Reading the interface of a minibinder, mutation by mutation

A lone tyrosine is the only aromatic residue in a leucine-rich site on the 3-phenylpropionate/cinnamic acid dioxygenase ferredoxin subunit of Advenella kashmirensis, the target of this 66-residue minibinder. All structures and binding effects here are computed, and none has been tested experimentally.

Target sequence: MLFACIVLPIHAAPLHIQNDVSACAAIQARAVSTQADLVLADIAIDSHKPVGDCGCLSALIQYHSEVSVGGSPQVLQSGLLAVKHSEEKRLVLATEPGLIADSPVSLRFSCAPPL

Starting binder: GTYTVKVKVEKDDDGNISIIDYAVYDEDGKKVDVPLSKISDKVLKVAKEQPDNQGKKMNMNIRLPQ

The two are predicted to dock like this:
């Protein structure tokens, strides 16, 4: 009888960050976790100038969390966050883990649309 | 299946969050009538994690139970 210790290579589900305001603020992923069924990302924002200098109309930026389904991007969550200084933020990536499964997540940041 | 929920929430001075408007779309993008009670718990959980979205639109993908 073979002792089968199945050692699966565990790659942290990569967060691919696409940052349209990188000239104003650097954004890095710190951690992904699940709490109360929500999949959450902890991100670090290093703001070195106001996002208005990158064409934003306010201190708000928008994010989209996406996965690829059948070759097409599917938005799992979008929302806003304020960028006023360097800080850490927590964002919702998905409303449950099964929406991501083992797929890579794309996390896009852009200026918030007009109100 | 999964549904797209577009929603606006507001937070009062006591920190209570309410859903002020919502729409639900199926996988084909067709608007469907889904009662608020089917989505409200998940929407409110998400909104608590998104404090900068007060009075503004959020989109989320929700899997509804059978």

The binder's first helix lies against target L38, L40 and V92. The following loop reaches the tyrosine, Y63, and the stretch around target L80, while the binder's third strand pairs with the target backbone at L76 and S78. Each variant is made from the best design so far and compared with it.

K45E/D52N changes a helix lysine that grazes target A36 and L38, and a loop aspartate that contacts target L81, hydrogen-bonds to the A82 backbone and forms a salt bridge with K89. Predicted affinity falls sharply. E45 rests on L38, but N52 has no lasting contact. Losing the aspartate's interactions is the likely cause, though the mutations are not separated.

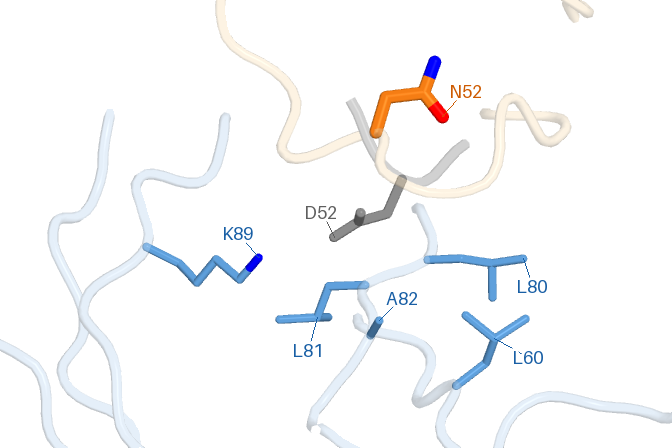
D52N near target A82 and K89, with the old side chain gray, the new one orange and target residues blue. Throughout, dashed lines are the polar contacts of just the one model drawn; the text follows the consensus of the predictions, so the two can differ.

Q50I replaces a loop glutamine that hydrogen-bonds to target Y63 and lies against Y63 and V92. Predicted binding is much weaker. The isoleucine only brushes the target, the binder shifts, and its D52 leaves target L81 and A82. The glutamine's hydrogen bond may help position the whole loop.

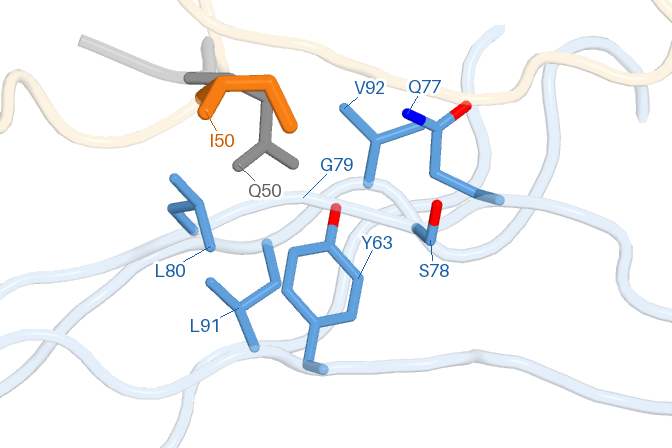
Q50I with target Y63, Q77, L80 and V92.

K42A removes a helix lysine that pairs with target D37 and hydrogen-bonds to the T95 backbone. The mutation is predicted to impair binding. Alanine makes no stable contact, and the binder moves, bringing its K45 onto target A36 and L38. That apparently cannot replace a long, charged side chain at 42.

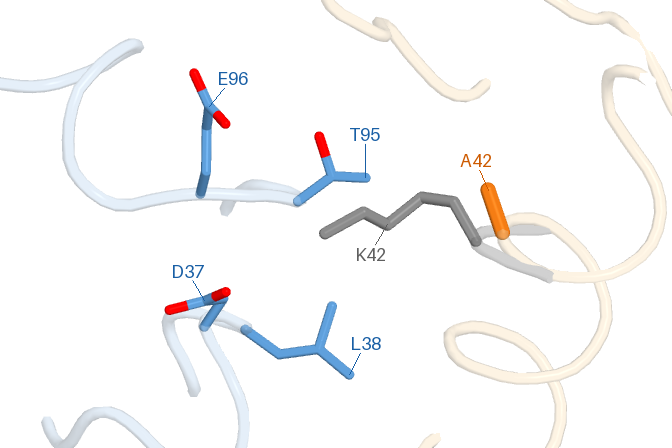
K42A beside target D37 and T95.

Q50A trims the glutamine that meets target Y63 and V92 down to a methyl group. Predicted affinity drops steeply. A50 touches target R90 instead, and binder D52 loses its hold on A82. Since small and bulky nonpolar replacements both suffer, the missing amide is a better explanation than crowding.

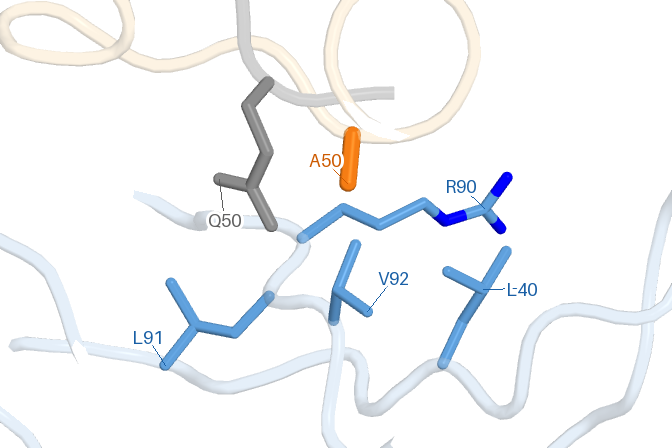
Q50A near target R90 and V92, with the old binder laid onto the new pose.

Q50E/I62T puts an acid in place of that same glutamine and changes a strand isoleucine that skims target T95. Predicted binding is far weaker. The model gives no reliable placement for this binder, so contacts cannot explain the result.

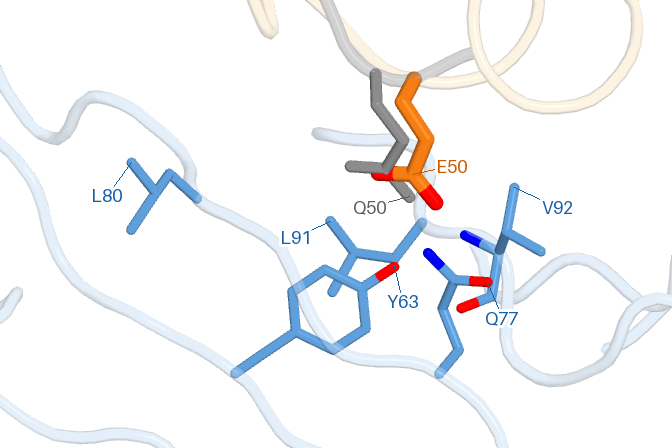
Q50E near target Y63 and V92, with the variant laid onto the earlier design's pose.

N61K alters a third-strand asparagine that lies against target L76 and bonds through its backbone to L76 and T95. Predicted affinity rises, and the mutation is carried forward. Lysine keeps those interactions and adds contact with target V75, probably because its long hydrocarbon stem can reach the valine.

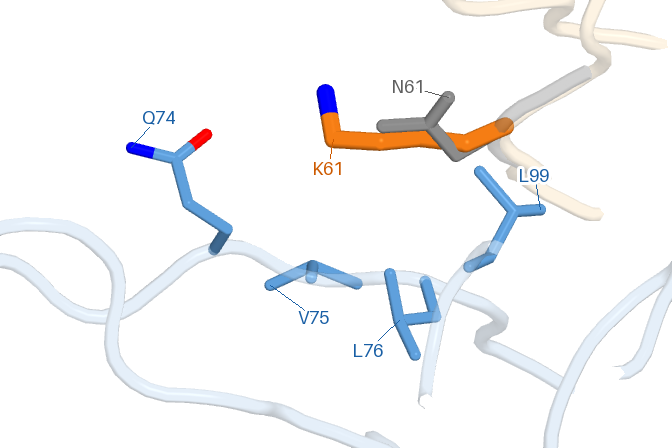
N61K with target Q74, V75, L76 and L99.

E49Y/N59I changes a helix glutamate resting on target L40 and V92, and a strand asparagine whose backbone pairs with S78. The pair is predicted to improve binding, and both join N61K in the best design so far. Y49 spreads across target L38, L40, R90 and V92, while I59 keeps the pairing, touches V75 and adds a backbone bond to Q77. Both plausibly cover nonpolar surface better, so neither can take sole credit.

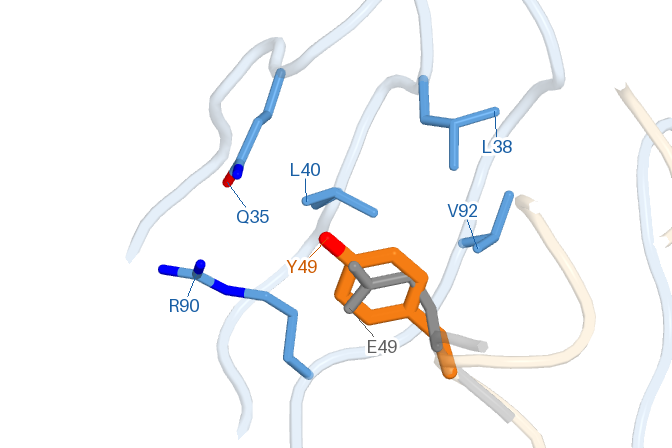
E49Y among target L38, L40, R90 and V92.

Q50S/N53Y replaces the partner of target Y63 and a loop asparagine that sits on G79 and L80, hydrogen-bonding to the L80 backbone. Predicted binding is weaker. S50 merely grazes V92, and Y53 touches L80 without the bond. The loss of polar contacts at either position could be responsible.

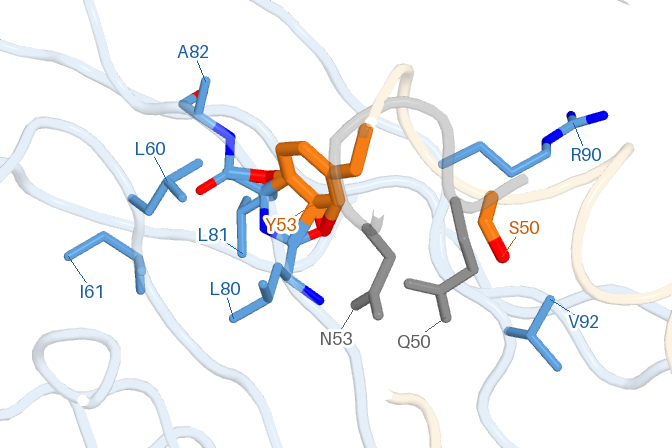
Q50S/N53Y with target L80, L81, R90 and V92.

K61M exchanges the lysine on target V75 and L76 for an uncharged side chain of similar length. Predicted affinity falls a long way. Methionine still touches V75, but its backbone pairs with S78 instead of L76, and in the shifted complex binder D52 leaves L81 and A82. Contact with V75 is evidently not enough, and the polar tip shared by lysine and asparagine may help keep the strands aligned.

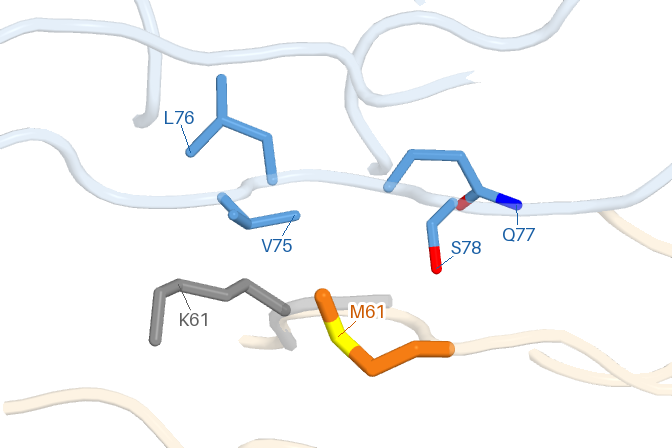
K61M along target V75 to S78, with the old binder laid onto the new pose.

I59Y/K61T changes the strand residues whose backbones pair with target S78 and L76, respectively. This is predicted to impair binding. Y59 has no persistent contact, and T61 now bonds to S78. The strand seems to have slipped along its partner, which either mutation might cause.

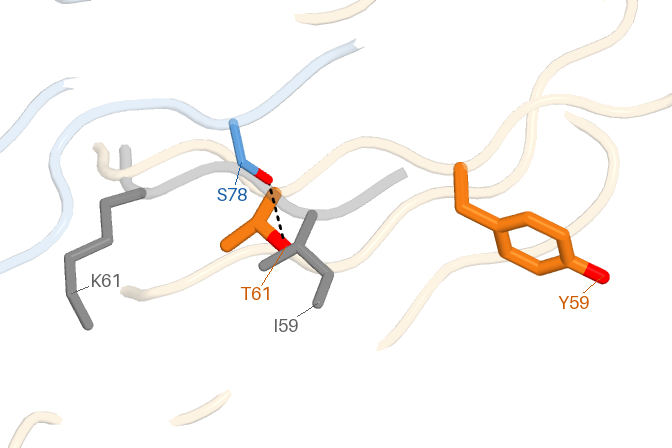
I59Y/K61T near target S78, with the old binder laid onto the new pose.

Y49R/M58E replaces the tyrosine covering target L38, L40, R90 and V92, and a strand methionine that scarcely reaches Q77 and S78. Predicted affinity falls. R49 keeps L40 and V92 and hydrogen-bonds to Q35, but gives up L38 and brings its positive charge close to target R90. E58 stays peripheral, so repulsion and reduced packing at 49 are the likelier explanation.

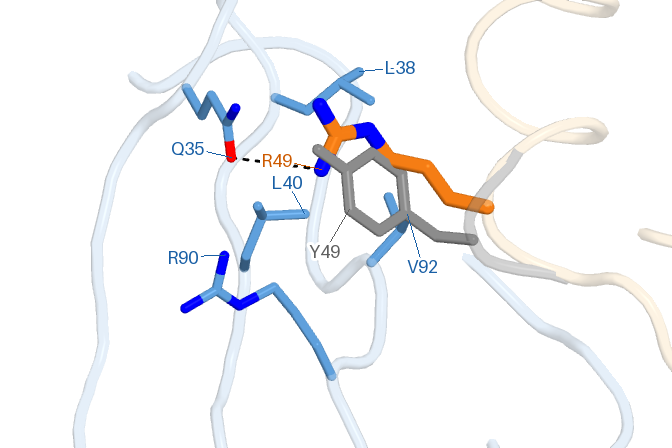
Y49R with target Q35, L38, L40, R90 and V92.

D52I substitutes a hydrophobic residue for the aspartate that engages target L81, A82 and K89. Predicted binding is much weaker. Isoleucine only skims L80, and neighboring binder N53 loses its contacts with G79 and L80. This single mutation suggests that the aspartate's salt bridge and hydrogen bond also steady the loop around it.

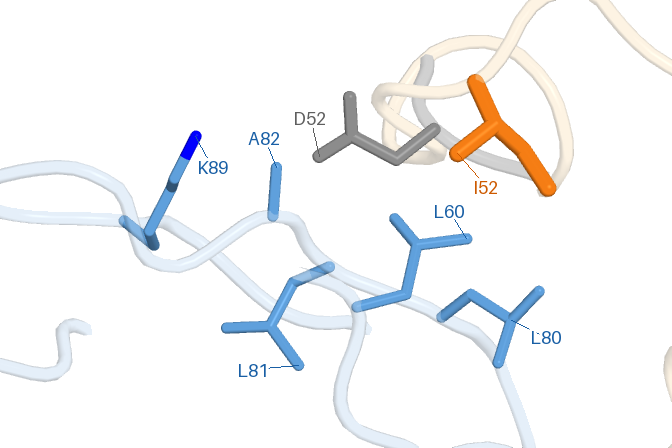
D52I near target L80, L81, A82 and K89.

N53S shortens the asparagine lying on target G79 and L80. Predicted affinity is essentially unchanged, and N53 stays. Serine gives up the packing but still bonds to the L80 backbone, which suggests that the hydrogen bond matters more here than bulk.

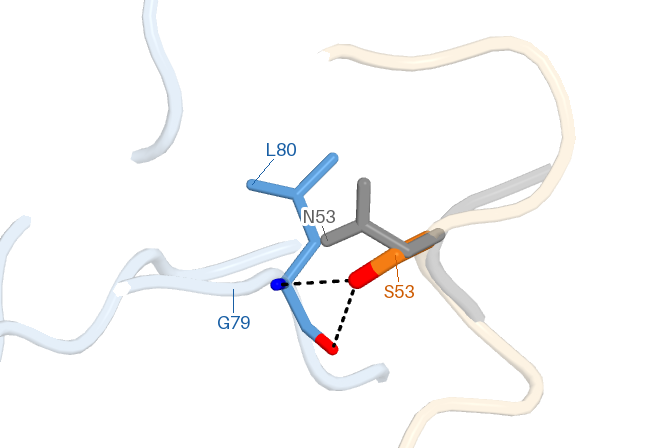
N53S beside target G79 and L80.

K45R changes the helix lysine at the fringe of target A36 and L38. Predicted binding is about the same, so K45 is retained. Arginine hydrogen-bonds to the A36 backbone, while binder N53 loses touch with G79. A bond at the edge of an interface, where water competes, may be worth little.

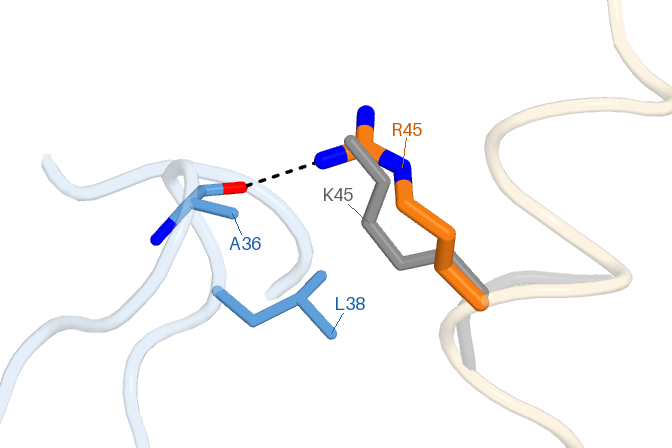
K45R beside target A36 and L38.

Q50I/N53D replaces the loop amides that bond to target Y63 and the backbones of S78 and L80. Predicted affinity declines. Neither new residue holds a contact, and although binder P51 settles on target L81 and K89, D52 and K56 lose packing. The loop probably rearranges once its hydrogen-bond donors are gone.

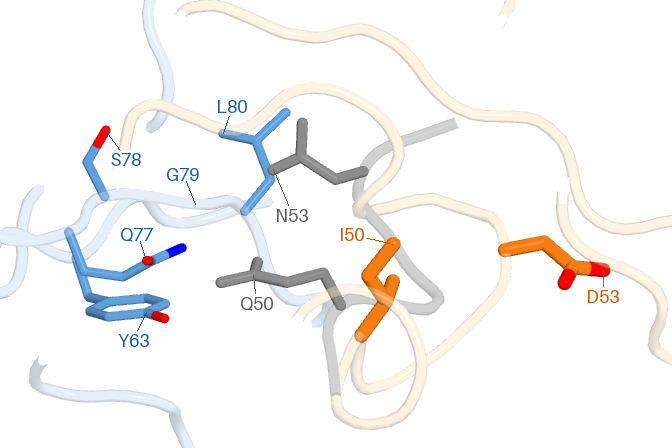
Q50I/N53D with target Y63, S78, G79 and L80.

K45Y/D52T changes the lysine bordering target A36 and L38, along with the aspartate bonded to A82 and K89. The variant is predicted to impair binding severely. Y45 lies against A36 and L38, and T52 against L80 and L81, but the salt bridge and the A82 hydrogen bond are absent. As with the other replacements at 52, the missing carboxylate is the likely problem.

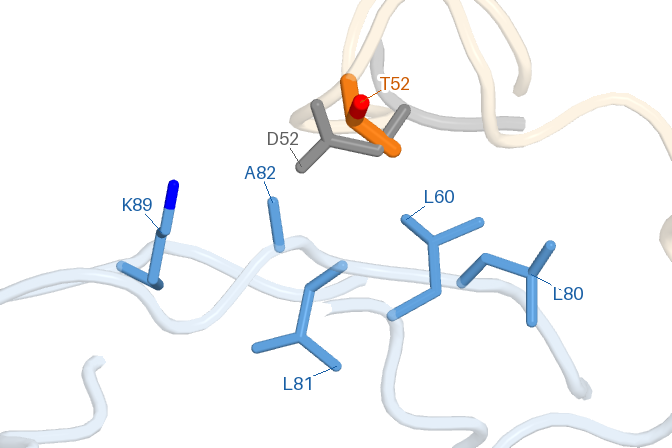
D52T near target L80, L81, A82 and K89.

T2I/K56R alters a first-strand threonine that just reaches target L99, and a loop lysine resting on L80 and L115. Predicted binding is stronger, and both mutations are kept. I2 packs against L99, while R56 preserves the lysine's contacts and hydrogen-bonds to the backbone of target P113. The gain could come from the better hydrophobic match, the arginine's longer reach, or both.

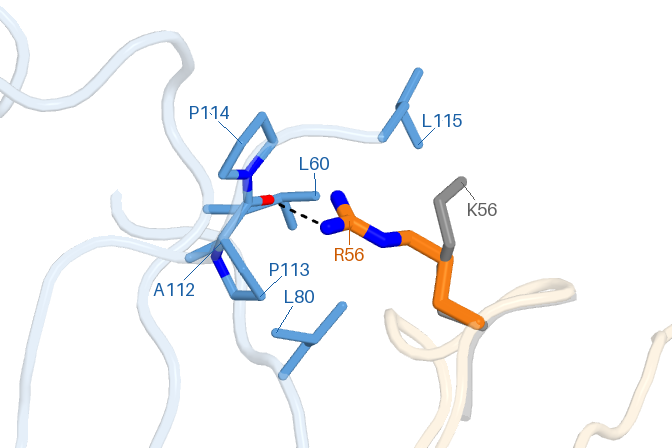
K56R with target L80, P113 and L115.

The best design overall carries T2I/E49Y/K56R/N59I/K61 in place of the starting residues, the last arising from N61K. Its interface is modeled with confidence, and its predicted binding is far stronger than that of the starting binder.

Final binder: GIYTVKVKVEKDDDGNISIIDYAVYDEDGKKVDVPLSKISDKVLKVAKYQPDNQGRKMIMKIRLPQ

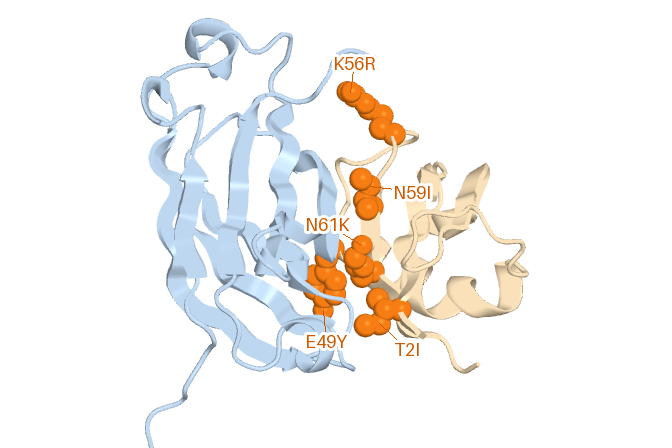
The final complex, with the target pale blue, the binder pale orange and side chains that differ from the start as orange spheres.

Against this target, the predictions favor a polar loop flanked by nonpolar packing. In the binder's loop, they call for glutamine at 50 to meet target Y63, aspartate at 52 to meet K89 and the A82 backbone, and a small hydrogen-bond donor, asparagine or serine, at 53. Lysine is preferred at 42, beside target T95, and at 61, where the strand pairs with L76.

The predictions also favor tyrosine at 49 over target L38, L40 and V92 together with isoleucine at 59, and isoleucine at 2 against L99 together with arginine at 56 near P113, though these gains are seen only in pairs. Binder position 45 accepts lysine or arginine. The changes to avoid are those that trade the loop's polar bonds for hydrophobic bulk, shift the strand pairing or, probably, place a positive charge next to target R90.